Designing a nanobody against the molybdopterin synthase sulfur carrier subunit

A strand glutamate, flanked by hydrophobic residues and polar loops, marks this site on the bacterial molybdopterin synthase sulfur carrier subunit. All structures and outcomes here are a model's predictions, plausible but never checked by experiment.

Target: MTTHGGMLTVRLVLFAQYRELLGDRERSVEVSEGTTPRALLARLSAGNSRLEALQAVVRFLVNSEFVSGEEPLQEGDELAFVPPVAGG

Starting nanobody: QVQLVESGGGLVQAGDSLRLSCAASGRSLSNFLMGWFRQAPGKERERVASINWSRGRTDYADSVKGRFTISRDNAKRTLYLQMNTLKPEDTAVYYCAASSILYGSYWGQGTQVTVSS

In silico complex, binder last:
């Protein structure tokens, strides 16, 4: 099917500090074609200093595979932001 | 839920080939990372190979690179492991596994592969 002006739907799964700060355990997010996990996180973090601070240490899971966060998302991907374990 | 059933194990001679199959039933696999693991007696379970179901991207343990090939057939909902040039150290119970961020991990019952010298 033709996409709507290059928009994709991604399933975002939220753990730990991300679940606390963004709300739901999961949500569907529409992003433009070419959007990377890192770019999506940056958009979601804008205006929230705690989320912005986490960006430096985050890891990304796409479809249960750890990825760099620099490759474009695809239609239907499951994406999670994996924060560092709580400080010790 | 996802249910996984392995088949194709057996007793073979060193140098032989075997093909393992893993039939999956239940929910869609489109967001799953699928893989084969093995466990020899007295050893920890180790990852042998994995394949991202939707993208087809594969990864292999160093010990099997060049000898084993993971693949899948989407229409049959089946994961395969082609094992060539088998060695006695490949002797183990081989497990099929599936993982999704949202739904967790699922494991098959295992199939025995025994490679005699």
């Amino acid at each position: 099917m033709t996409t709507h002006g290059g928009m994709l739907t991604v399933r975002l799964v939220l753990f730990a500090q991300y679940r606390e700060l963004l709300g739901d355990r999961e949500r569907s997010v529409e992003v433009s074609e070419g959007t990377t996990p890192r770019a999506l996180l940056a958009r979601l973090s804008a205006g929230n200093s705690r989320l912005e601070a986490l960006q430096a240490v985050v890891r990304f899971l796409v479809n249960s595979e750890f990825v760099s966060g620099e490759e474009p998302l695809q239609e239907g991907d499951e994406l999670a932001f994996v924060p560092p374990v709580a400080g010790g | 839920q996802v249910q996984l059933v392995e088949s194709g194990g057996g007793l073979v001679q060193a140098g032989d080939s075997l093909r393992l199959s893993c039939a999956a039933s239940g929910r869609s696999l489109s967001n799953f990372l699928m893989g084969w693991f093995r466990q020899a007696p007295g050893k920890e379970r180790e990852r042998v190979a994995s394949i991202n179901w939707s993208r087809g991207r594969t990864d292999y343990a160093d010990s099997v690179k060049g000898r084993f090939t993971i693949s899948r057939d989407n229409a049959k909902r089946t994961l395969y492991l082609q094992m060539n040039t088998l060695k006695p150290e490949d002797t183990a119970v081989y497990y099929c596994a599936a993982s999704s961020i949202l739904y967790g991990s699922y494991w098959g019952q295992g199939t025995q592969v025994t490679v005699s010298s």

Numbering runs sequentially along each chain, without an antibody scheme. The glutamate is target E78. At the start, the binder's CDR3 reached it and the neighbouring strands, CDR1 lay near target N63, S64 and G76, and CDR2 faced target E65 and D77.

1. S30F/S99F rendered the binder more potent in the prediction. In CDR1, S30 had lacked a steady partner, whereas F30 lay against target G76, where the absence of a side chain may leave room for a ring. In CDR3, F99 kept the backbone hydrogen bond to target S64. Binder L102 gained contact with target V13 and E78, although S100 and I101 lost hydrogen bonds to E78. Neither change was tested alone, and both were carried forward.

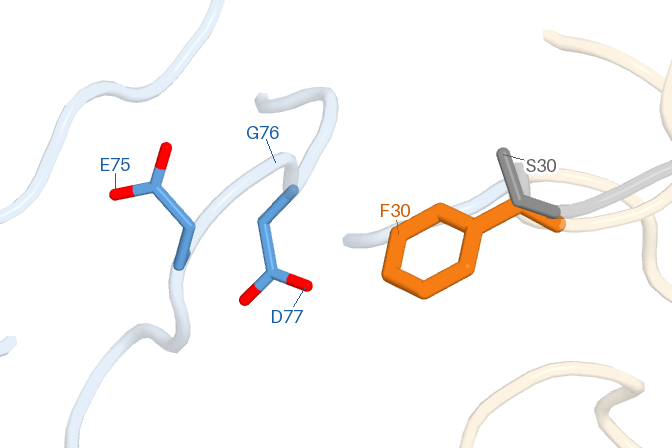
S30F near target E75, G76 and D77, with the old side chain gray, the new one orange and target residues blue. Throughout, dashed lines are the polar contacts of just the one model drawn; some don't hold up in repeat predictions, and the text doesn't count them.

2. For N52F/F99V, the model computed weaker binding than for the best design so far. In CDR2, N52 had hydrogen-bonded to target E65, while F52 could only rest against S64 and E65. V99 lost the backbone bond to target S64, and binder R57 lost a salt bridge to target E71. Losing these polar links probably hurt, and the pair was dropped.

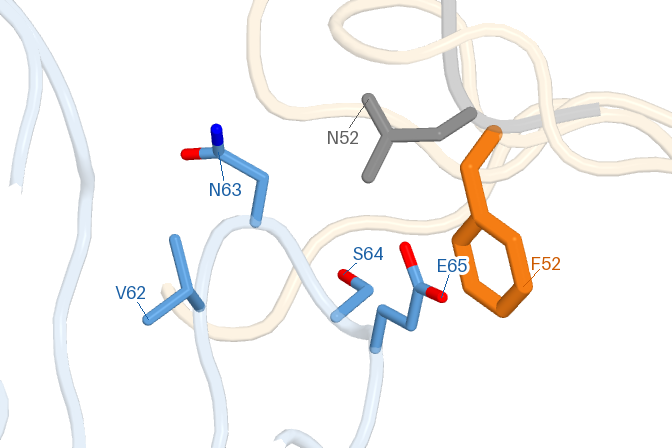
N52F beside target N63, S64 and E65.

3. With F30I/R55E engineered in, the target was predicted to find the binder a far looser partner. No reliable complex emerged. F30 had covered target G76, and R55 in CDR2 had formed a salt bridge with target D77. A glutamate there would probably be repelled, though F30I may also have contributed.

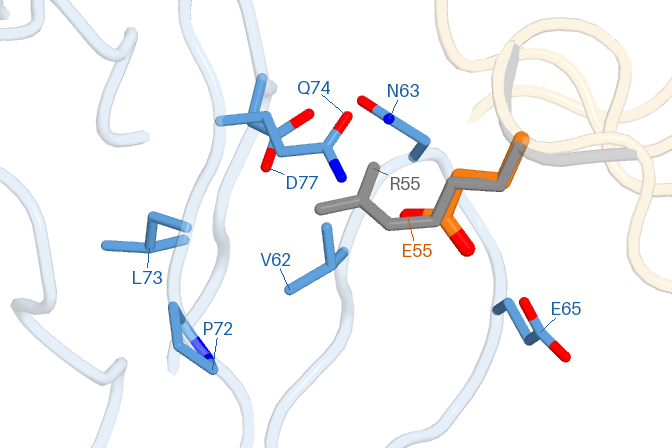
R55E overlaid on the earlier pose, near target Q74 and D77.

4. Consider N52D/S100G, which greatly worsened predicted binding. The model could not place this mutant with confidence. N52D would put a negative charge beside target E65, its former hydrogen-bond partner. S100, whose backbone had bonded to target S64, became a glycine that might loosen CDR3.

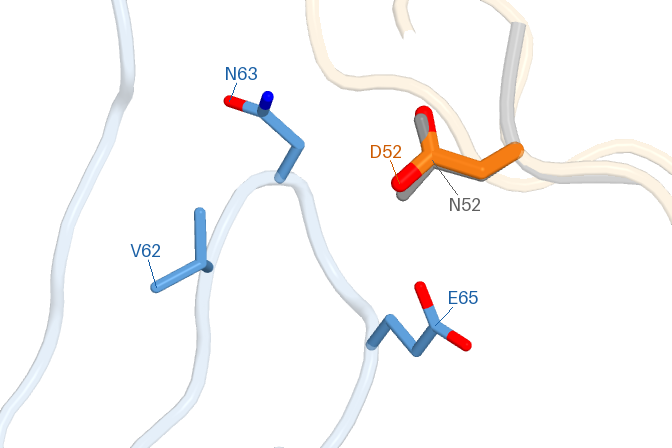
N52D overlaid on the earlier pose, near target N63 and E65.

5. The verdict on N31V was an improved binder, as modelled. In CDR1, N31 had hydrogen-bonded to target N63 and the G76 backbone. Valine gave up those bonds but still touched N63 and E78. Meanwhile binder S100 and the backbones of I101 and L102 gained hydrogen bonds to target E78, suggesting that valine let CDR3 settle better. This mutant became the best design so far.

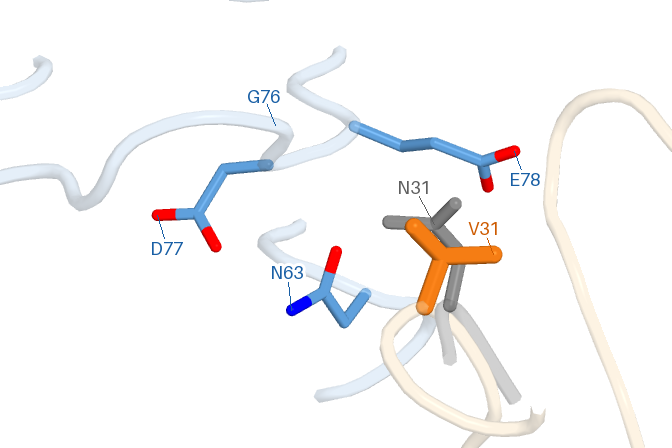
N31V among target N63, G76, D77 and E78.

6. I101L/Y103H, both in CDR3, made the binder more potent by prediction. L101 retained contact with target V13, L61, E78 and A80 and the backbone bonds to S64 and E78, but no longer reached F15 or L79. Y103 had hydrogen-bonded to target R11, whereas H103 only grazed E78. These contacts do not explain the gain. Both changes were kept, giving the base for the mutants that followed.

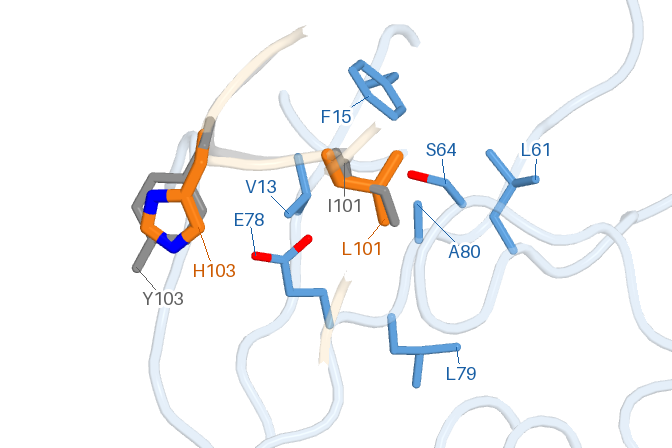
I101L/Y103H with target V13, F15, L61, E78 and A80.

7. Computed binding for V31N/L101V was much weaker. N31 recovered its hydrogen bonds to target N63 and G76. The shorter V101, however, touched target V13, F15 and S64 while losing L61, E78 and A80, and the backbones at binder positions 101 and 102 both let go of E78. Valine seemed too short for this patch, although the reversal at position 31 may have added to the loss.

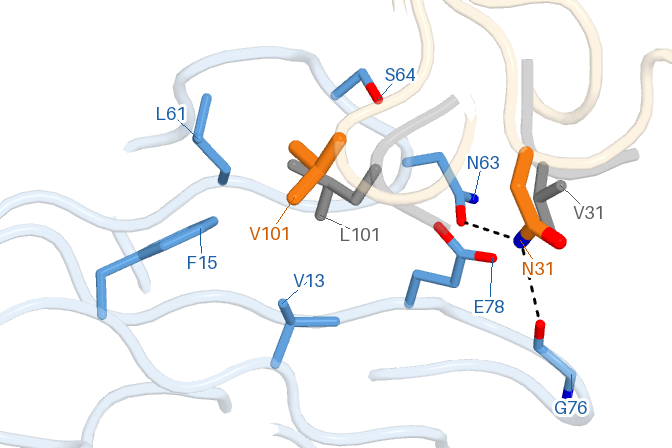
V31N/L101V with target V13, L61, N63, G76 and E78.

8. Given L101V/H103N, the target was expected to find the binder a much looser partner. V101 again lost target L61, A80 and the backbone bond to E78, while N103 lacked even the glancing contact of H103. Seeing the same losses with V31 in place strengthened the case against valine at position 101.

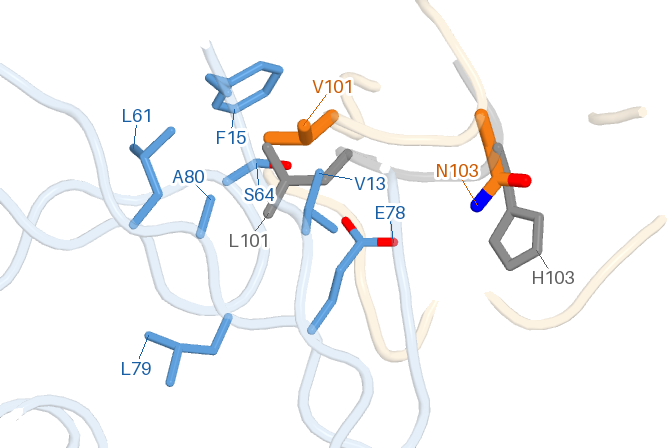
L101V/H103N with target V13, F15, L61, E78 and A80.

9. Take R55Y/F99Q, which sharply worsened modelled binding and left no trustworthy pose. R55 had bonded to the backbone of target P72, lain along Q74 and paired with D77. Tyrosine cannot supply that charge. F99 had bonded to target S64 through its backbone, and the share owed to its replacement was unclear.

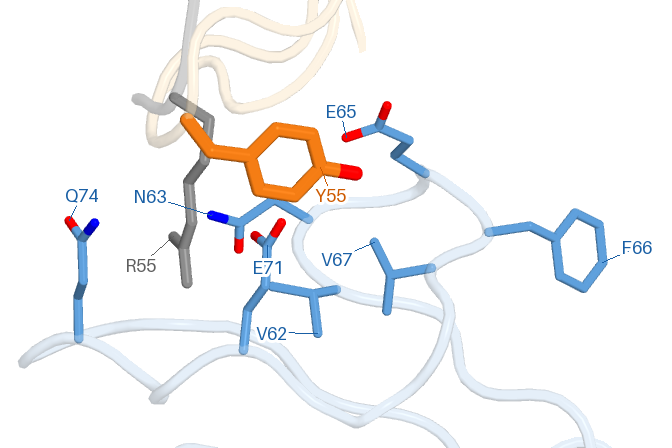
R55Y overlaid on the earlier pose, near target E65, E71 and Q74.

10. For F30N/L33N, both in CDR1, the predicted verdict was an impaired binder. N30 left target G76 and only brushed N63. L33 had rested on target S64 and E65; N33 kept S64 and bonded to the backbones of N63 and S64, while binder S54 lost its bond to N63. The new hydrogen bonds apparently did not repay these losses.

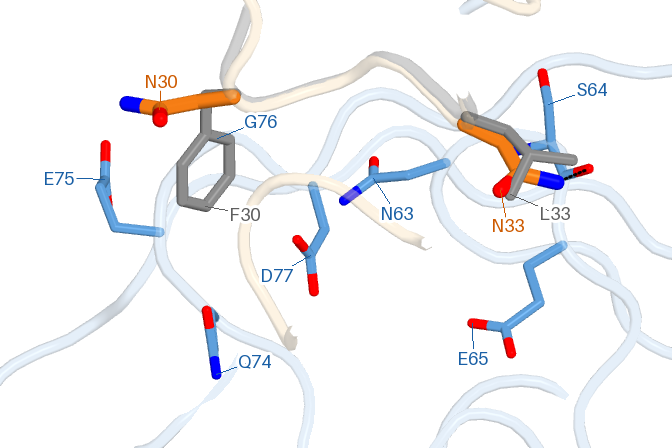
F30N/L33N with target N63, S64, E65 and G76.

11. F99M/S100T left the binder far less potent in the model, with no dependable placement. F99 had bonded to target S64 by its backbone, and S100 to target E78. Threonine keeps a hydroxyl, but its extra methyl might crowd the loop. The two effects could not be separated.

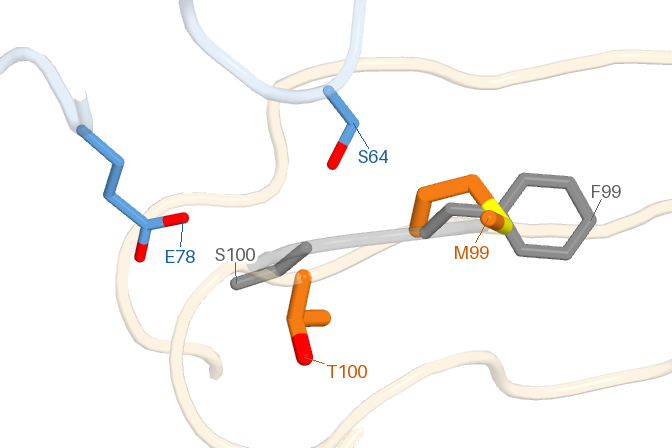
F99M/S100T overlaid on the earlier pose, beside target S64 and E78.

12. Much weaker binding was computed for F30S/L101G, and its arrangement on the target was uncertain. The changes removed the ring over target G76 and the side chain covering V13, L61 and A80. Losing so much nonpolar surface was a likely cause.

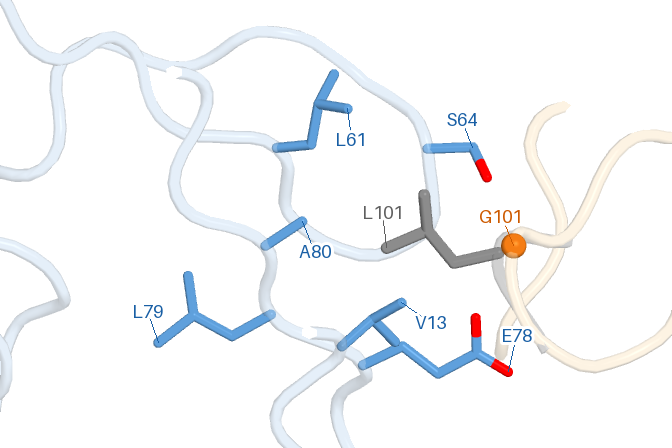
L101G facing target V13, L61, E78 and A80.

13. With N52H/L102F built in, the target was predicted to meet a far looser partner, which the model could not position reliably. N52 had hydrogen-bonded to target E65. L102 had fitted among target R11, V13, E26 and E78, its backbone bonded to E78. Either ring may have been the wrong shape for its space.

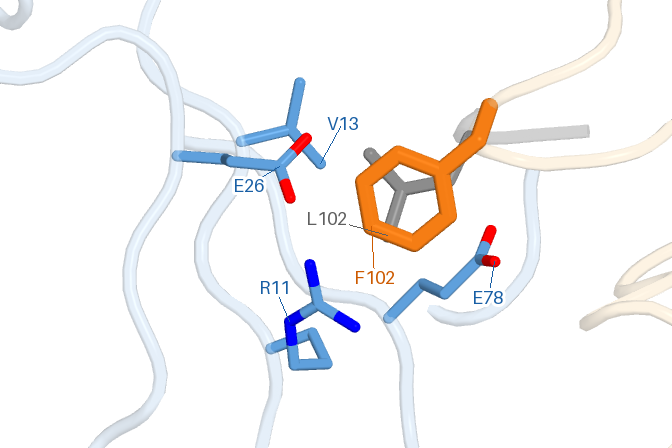
L102F overlaid on the earlier pose, among target R11, V13, E26 and E78.

14. Consider F30L/L101P, which markedly worsened expected binding. L30 still touched target G76, but P101 touched only L61 and S64. Proline has no backbone NH to donate and restricts loop shape, which probably explains why position 101 lost its bonds to target S64 and E78. Binder L102 also lost its bond to E78. New bonds from binder V31 to S64 and H103 to E78 did not compensate.

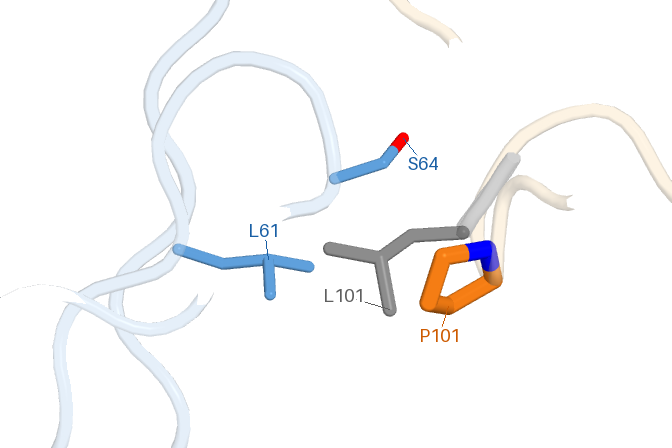
L101P beside target L61 and S64, with the old binder overlaid on the new pose.

15. The modelled verdict on R55L/L102I was a severely impaired binder, without a credible complex. Leucine at position 55 could not bond to target P72 or D77. Isoleucine at 102 moved a branch next to the backbone that had bonded to target E78, possibly disturbing it.

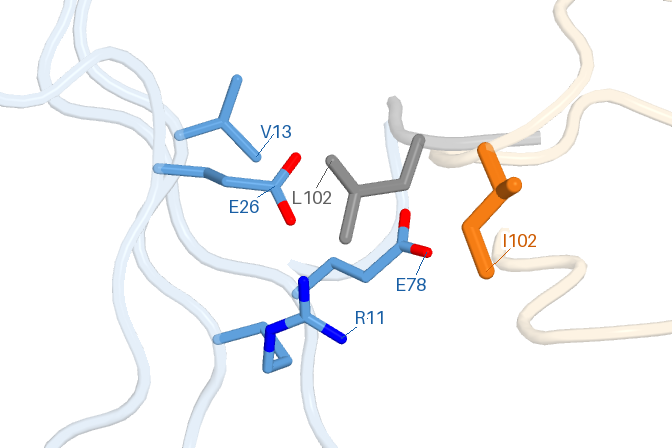
L102I overlaid on the earlier pose, among target R11, V13, E26 and E78.

16. R57K/S100N rendered the binder far less potent by prediction, and no convincing pose was found. In CDR2, R57 had bridged target E65 and E71. Lysine keeps the charge but may span the two less well than arginine's broad head. N100 may also have upset the bond that serine made to target E78.

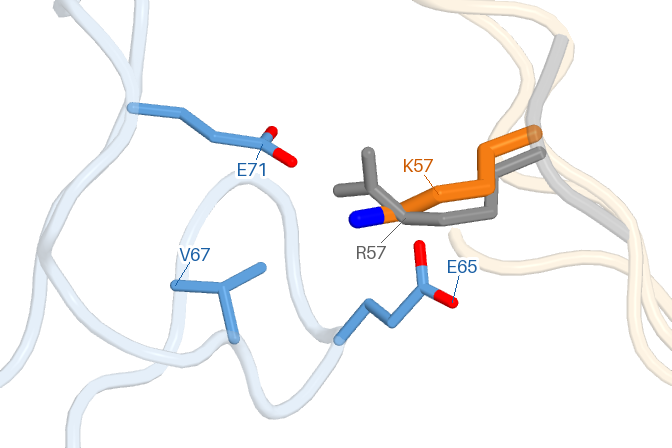
R57K near target E65, V67 and E71.

17. For R55L alone, computed binding was much weaker, again without a reliable complex. Removing the arginine that engaged target P72, Q74 and D77 was therefore enough by itself, so mutant 15 said little about L102I. Glutamate and tyrosine at this position had also lacked the positive charge, suggesting a shared cause.

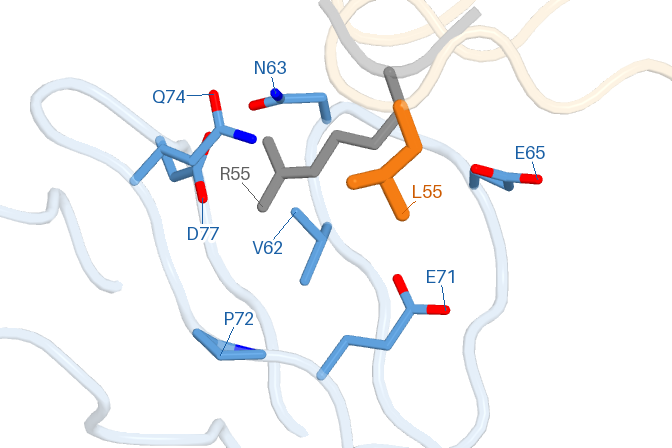
R55L overlaid on the earlier pose, near target P72, Q74 and D77.

The best design overall was mutant 6, carrying S30F/N31V/S99F/I101L/Y103H. Its predicted binding was far better than at the start, and its interface was modelled with confidence.

Final nanobody: QVQLVESGGGLVQAGDSLRLSCAASGRSLFVFLMGWFRQAPGKERERVASINWSRGRTDYADSVKGRFTISRDNAKRTLYLQMNTLKPEDTAVYYCAAFSLLHGSYWGQGTQVTVSS

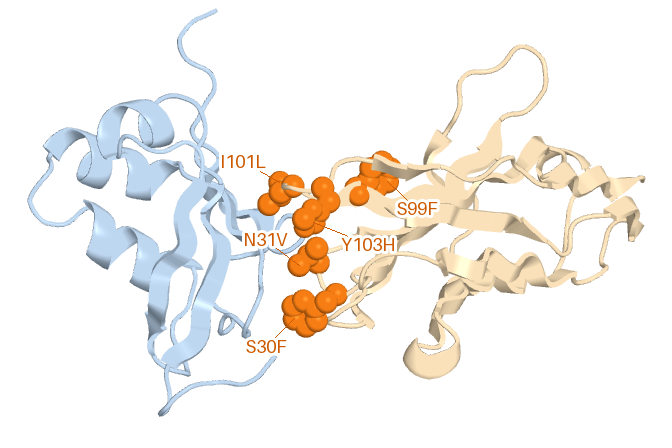
The final complex, with the target pale blue, the binder pale orange and the side chains changed from the start as orange spheres.

The predictions favor a CDR3 that hydrogen-bonds to target E78 through S100 and the backbones of L101 and L102, and to target S64 through the backbones of F99 and L101. Position 101 suits leucine, or isoleucine, long enough to cover target V13, L61 and A80, with L102 lying alongside. In CDR2, they favor R55 against target D77, R57 between E65 and E71, and neutral N52 bonded to E65. In CDR1, they favor nonpolar side chains: F30 over target G76, V31 beside N63 and E78, and L33 against S64 and E65.

The predictions argue against removing R55, placing acids opposite the target's acidic loops, and using valine, glycine or proline at position 101. Of these warnings, only the one for R55 rests on an isolated change. Extra hydrogen bonds from CDR1 were not in themselves a predicted gain.